A binder for this site on a Streptomycetaceae anti-sigma factor antagonist faced two kinds of chemistry side by side: loops crowded with acidic side chains, and a helical patch rich in leucine. It had to cover the greasy surface while leaving the polar groups with partners.

Target sequence: MAPLAVEVRRTPSNAAVCTLSGDLDIETLEPAREALDHLLAQRPPALVVDLGRVDFCDSSGLNLLLQTRMAAAEADLPFHLAALSGPVRHLLELTGAKAVFTIHDTVDAALPADR

Starting minibinder, 66 residues: MSVSERLAAVFEQESRRYRRRRRRGAEDIIELVGGAVRLIFLALHPGASEAEFRRVYEEWERRARR

Computed backbone of the complex, before any changes:
Amino acid sequence: MAPLAVEVRRTPSNAAVCTLSGDLDIETLEPAREALDHLLAQRPPALVVDLGRVDFCDSSGLNLLLQTRMAAAEADLPFHLAALSGPVRHLLELTGAKAVFTIHDTVDAALPADR
Amino acid sequence: MSVSERLAAVFEQESRRYRRRRRRGAEDIIELVGGAVRLIFLALHPGASEAEFRRVYEEWERRARR
């Protein structure tokens, strides 16, 4: 079983990119929550969550993404998901949550036009 | 798909995944799955009521106990 790895970077345009790798579930999600809360507090021009390396996501992981979306919206902060893995895509489709997120095929596609 | 059908499908998928991983006792898995799924559905499906969620949850819980 893979733990969750969380990597954060800022782009030249100062957008925040949070890359999650491994399992995003009730037992592993806390580092992701901490990173996303920290990034939201910095008020970047955009926050992108890269999900391409997420091998498993449960409803608790999805709740974290929904909570982050809500907090970003409250702060007028563009919030994007990028590079959905198969498991993440399936959960979003099964729950109906795919419709509430702005989703891009790649992180680059999610970045502001002035990159 | 109706809200009840989506709820049941998510409950079934989550139960299968948690059973396979064996991270927690059965009772903890039942409570954790129910709580997480409830928050998702009440947030995403404004027509889903606590009563509808409770009915689907109780049916799922009965099956999970065998």

All structures and binding changes here were computed by a prediction model, not measured. Each variant was built on and compared with the best design so far, the template. Substitutions are always in the binder.

## Variant 1

Put simply, p.Gln13Leu with p.Ile40Val made the binder stick much more tightly in the prediction. In helix 1, Gln13's hydrogen bond to target His90 gave way to light leucine contacts with His90, Leu91 and Leu94. In helix 2, position 40 left target Ser59, Leu62 and Asn63 for Leu66, Gly96 and Ala97, keeping Thr95. Nonpolar fit may have improved, though neither substitution was tested alone. This became the template.

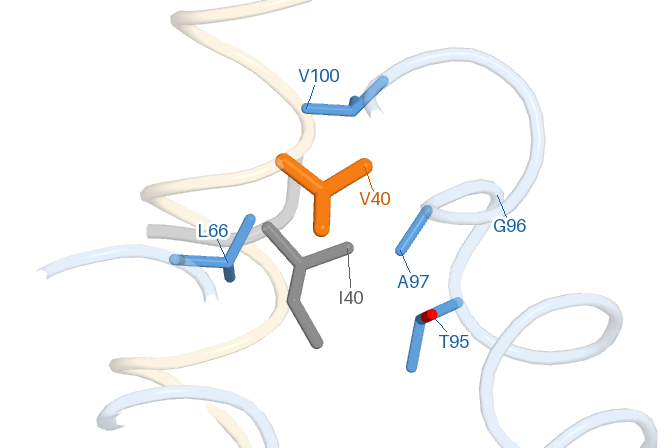
p.Ile40Val near target Leu66, Thr95, Gly96 and Ala97, with the old side chain gray, the new one orange and the target blue. Dashes in these pictures mark polar contacts in a single prediction; the text counts only contacts that most of the models share.

## Variant 2

Predicted binding, given p.Gly35Asp and p.Ala43Pro, dropped sharply. Gly35 had grazed target Asn63 and Ala43 had rested on Val100; neither replacement made a lasting contact, and the pose moved. Proline may have distorted helix 2.

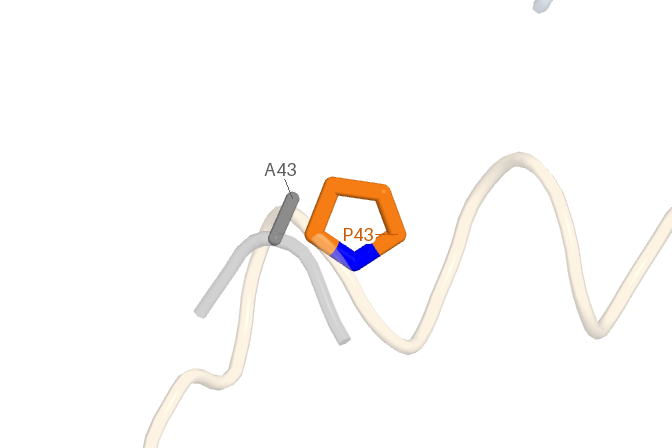
p.Ala43Pro, with no target residue near enough to draw.

## Variant 3

Tried p.Arg22Tyr; binding fell steeply, per model. Arg22 in helix 1 had no stable partner, and tyrosine only brushed target Asp25 and Glu27. Binder Arg23 lost its salt bridge to Glu27, but the contacts did not clearly explain so large a drop.

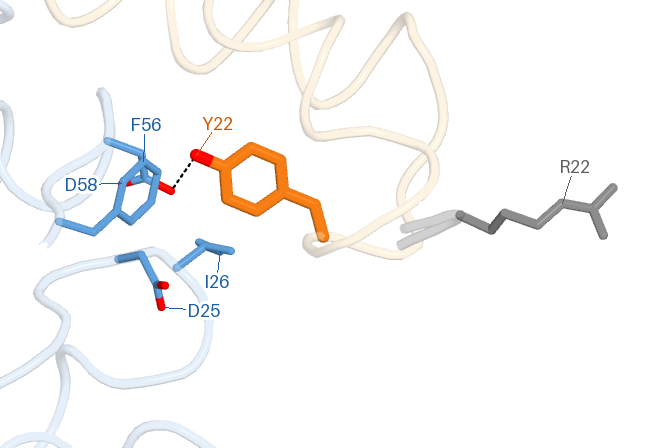
p.Arg22Tyr with target Asp25, Ile26, Phe56 and Asp58.

## Variant 4

In short, p.Leu32Gln with p.Gly35Arg tightened predicted binding. Leu32 in helix 2 had only skimmed the target, whereas Gln32 hydrogen-bonded to its Asp58, Ser59 and Ser60, with backbone bonds to Ser59 and Asn63. An amide can donate and accept, which plausibly suited this polar patch. Arg35 merely grazed target Asn63, as glycine had. The pair was carried forward, their separate effects unknown.

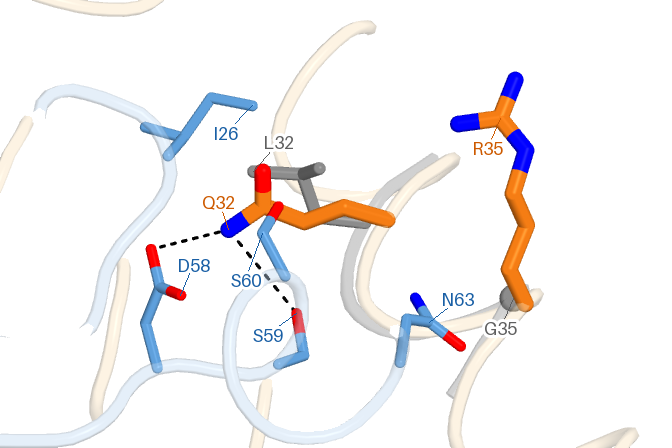
p.Leu32Gln and p.Gly35Arg with target Asp58, Ser59, Ser60 and Asn63.

## Variant 5

Modelled binding, given p.Arg17Pro and p.Leu44Asn, plunged. Arg17 had paired with target Asp23 and lain against Phe56, while Leu44 had covered Ala99 and Val100. The variant could not be placed reliably. A proline inside helix 1 and an amide facing nonpolar surface were both plausible causes.

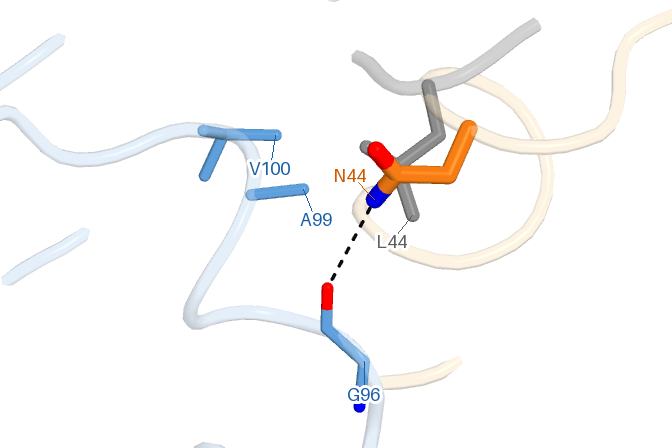
p.Leu44Asn with target Gly96, Ala99 and Val100.

## Variant 6

Tried p.Arg22Tyr on the current template; binding dropped, per model. Neither side chain engaged the target consistently. The binder shifted, with Tyr18 losing its bond to target Asp25 and Arg6 and Val10 leaving Thr95 and Leu91, so the cost seemed indirect.

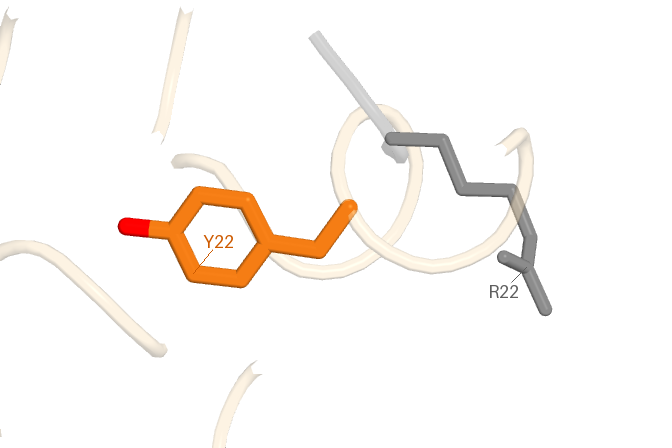
p.Arg22Tyr, with no target residue within drawing range.

## Variant 7

Simply put, p.Arg17Lys loosened the predicted grip. Lysine still touched target Phe56 but lost arginine's salt bridge to Asp23, and binder Tyr18 lost contacts with target Asp25 and Asp58. Positive charge alone was apparently insufficient without a polar group reaching Asp23.

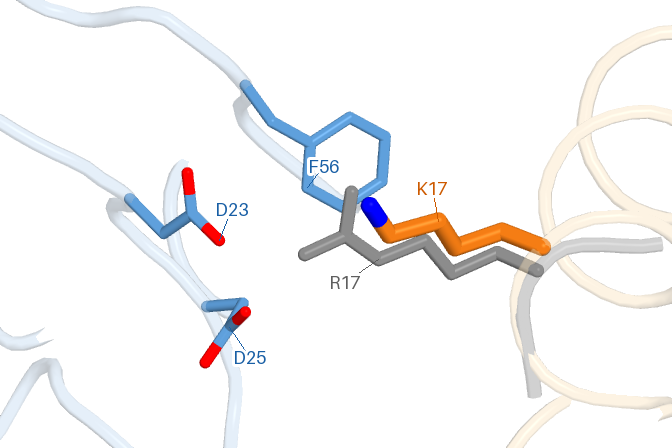
p.Arg17Lys with target Asp23, Asp25 and Phe56.

## Variant 8

Computed binding, given p.Glu14Thr, dropped heavily. Glu14 in helix 1 had packed against target Asp58 and Ser59, hydrogen-bonding to both the side chain and backbone of Ser59. The shorter threonine hardly reached that serine. Those bonds probably outweighed the repulsion between Glu14 and Asp58.

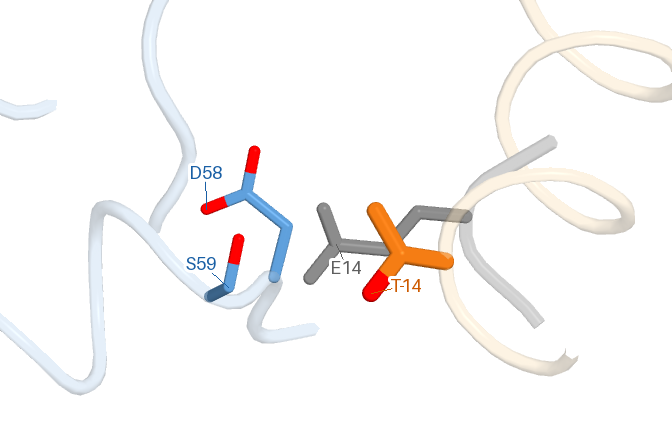
p.Glu14Thr with target Asp58 and Ser59.

## Variant 9

Tried p.Glu14Ala; binding fell drastically, per model, and no trustworthy pose emerged. Alanine favors helices but has no side-chain group to bond with target Ser59, which strengthened the inference that Glu14 was an anchor.

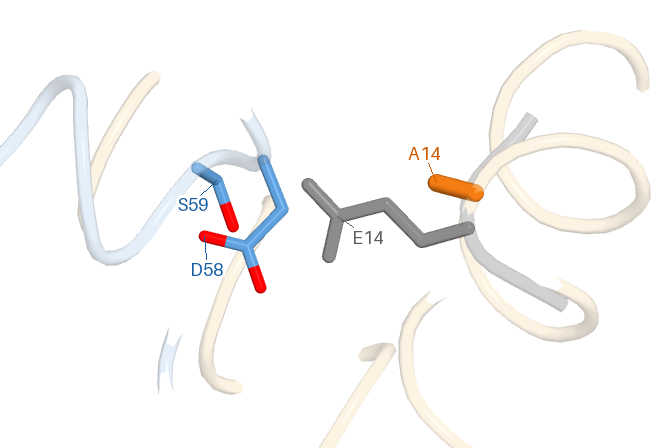
p.Glu14Ala laid onto the template's pose, with target Asp58 and Ser59.

## Variant 10

Put plainly, p.Arg17Tyr made the binder stick more tightly in the model. Tyrosine replaced the salt bridge to target Asp23 with a hydrogen bond and kept the Phe56 contact, while binder Arg21 and Arg23 gained salt bridges to Asp23. A ring tipped with a hydroxyl seemed well suited to an aromatic neighbor and an acidic one. This became the template.

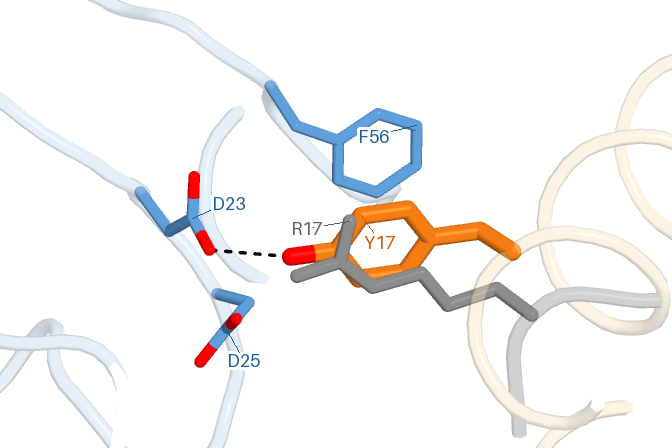
p.Arg17Tyr with target Asp23, Asp25 and Phe56.

## Variant 11

Expected binding, given p.Ala26Phe, declined. Ala26, in the binder's connecting loop, had nestled against target Ile26, but phenylalanine found no regular partner. The ring may have been too bulky for that spot.

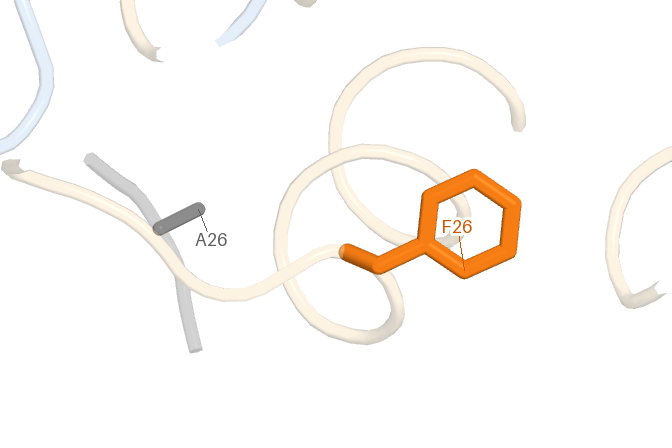
p.Ala26Phe, with no target residue close enough to show.

## Variant 12

Tried p.Tyr18Val with p.Val40Tyr; binding dropped greatly, per model. Val18 in helix 1 lost tyrosine's packing and hydrogen bond with target Asp58. Tyr40 bonded to target Ser59 and reached Leu62 and Asn63, but left Gly96 and Ala97, and the pose changed. Either the lost bond or the added bulk could have been responsible.

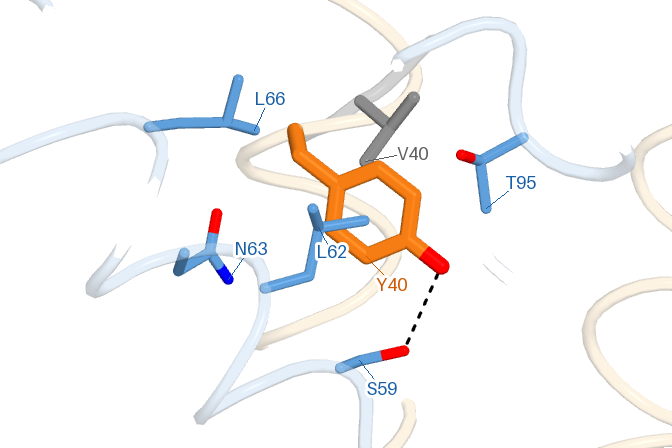
p.Val40Tyr with target Ser59, Leu62, Asn63, Leu66 and Thr95.

## Variant 13

In short, p.Met1Ala with p.Arg6Lys weakened predicted binding. The terminal Met1 had only brushed target Leu94, and alanine lost that touch. Lys6 stayed against target Thr95 but lacked Arg6's hydrogen bonds to the backbone of Glu93 and Leu94. Arginine's forked tip may bridge carbonyls better, though it was not replaced alone.

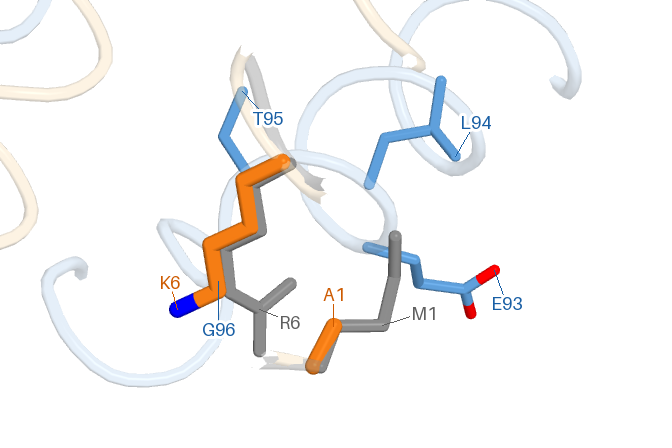
p.Arg6Lys and p.Met1Ala with target Glu93, Leu94, Thr95 and Gly96.

## Variant 14

Modelled binding, given p.Leu13His and p.Leu44Tyr, fell a long way. Leu13 had by now touched target Phe56, His90 and Leu94; histidine kept only Leu94. Tyr44 retained target Ala99 and Val100 and added a bond to the Gly96 backbone. Poorer nonpolar packing at position 13 was one possible cause, but the two effects were inseparable.

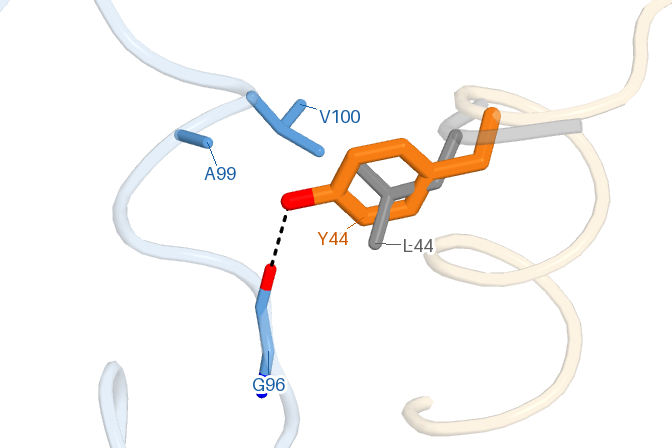
p.Leu44Tyr with target Gly96, Ala99 and Val100.

## Variant 15

Tried p.Arg22Tyr on the template carrying Tyr17; binding rose, per model. Where arginine had no fixed partner, Tyr22 hydrogen-bonded to target Asp25 and packed against Asp25 and Glu27. Binder Tyr17 gained contact with Asp25 and Tyr18 with target Ile26, although binder Arg23 lost its salt bridges. Since this substitution had twice lowered predicted binding, Tyr17 probably helped seat the new ring. It was carried forward.

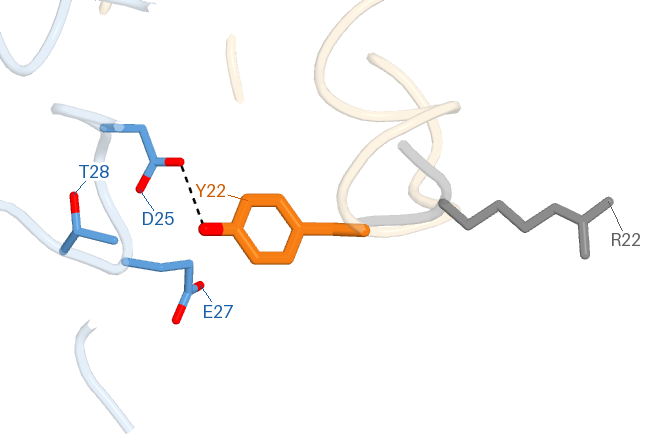
p.Arg22Tyr with target Asp25, Glu27 and Thr28.

## Variant 16

Put simply, p.Arg23Gly with p.Leu39Arg made the predicted hold weaker. Loop position 23 had no steady contact before or after. In helix 2, Leu39 had covered target Leu66, whereas arginine only skimmed Asn63. Lost hydrophobic contact or a floppier loop may have contributed.

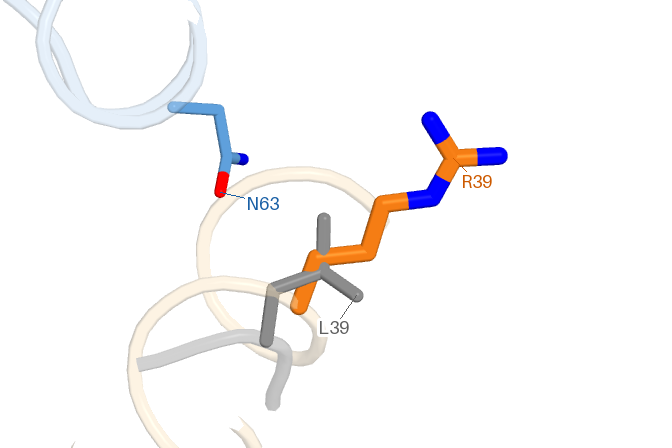
p.Leu39Arg with target Asn63.

## Variant 17

Predicted binding, given p.His45Tyr, dropped. His45, just past helix 2, had no consistent contact in the template, and tyrosine added a bond to the backbone of target Thr95. However, the binder moved, and Arg6, Val10 and Leu13 lost target Thr95, Leu91 and Phe56, respectively. The new bond apparently did not repay the lost packing.

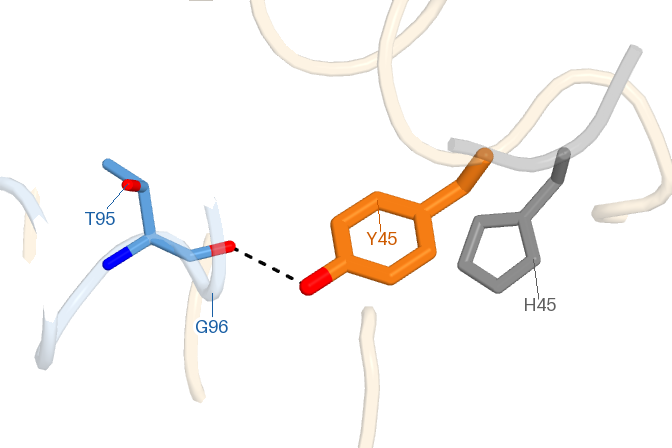
p.His45Tyr with target Thr95 and Gly96.

## What the predictions favor

The best design was variant 15, combining p.Gln13Leu, p.Tyr17 in place of Arg17, p.Arg22Tyr, p.Leu32Gln, p.Gly35Arg and p.Ile40Val. It had a confidently modelled interface and was predicted to bind far better than the start.

Final sequence: MSVSERLAAVFELESRYYRRRYRRGAEDIIEQVGRAVRLVFLALHPGASEAEFRRVYEEWERRARR

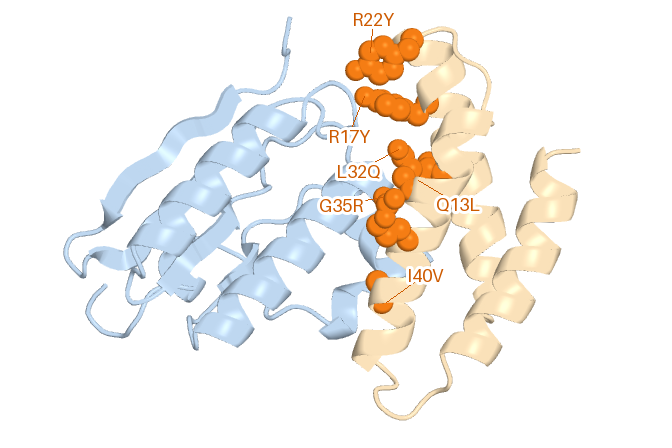
The final complex, with the target pale blue, the binder pale orange and side chains that differ from the start as orange spheres.

At the target's acidic loop, the predictions favored binder tyrosines that both packed and hydrogen-bonded: Tyr17 at Asp23 and Phe56, Tyr18 at Ile26 and Asp58, and Tyr22 at Asp25, the last only with Tyr17 present. Binder Arg21 and Arg24 supplied flanking salt bridges. Around target Ser59, they favored long polar side chains, with binder Glu14 best supported and Gln32 alongside.

The target's helical patch was best matched by modest aliphatic groups on the binder: Val10 and Leu13 near Leu91 and His90, Leu39 and Val40 on Leu66, and Ala43 and Leu44 on Val100. Binder Arg6 tied down the backbone at target Glu93 and Leu94. Several of these preferences rested only on paired substitutions.

The predictions argued against shortening binder Glu14, swapping lysine for arginine at 6 or 17, putting proline in the helices, and placing bulky rings at 26, 40 or 45. They also disfavored trading established packing for an extra hydrogen bond.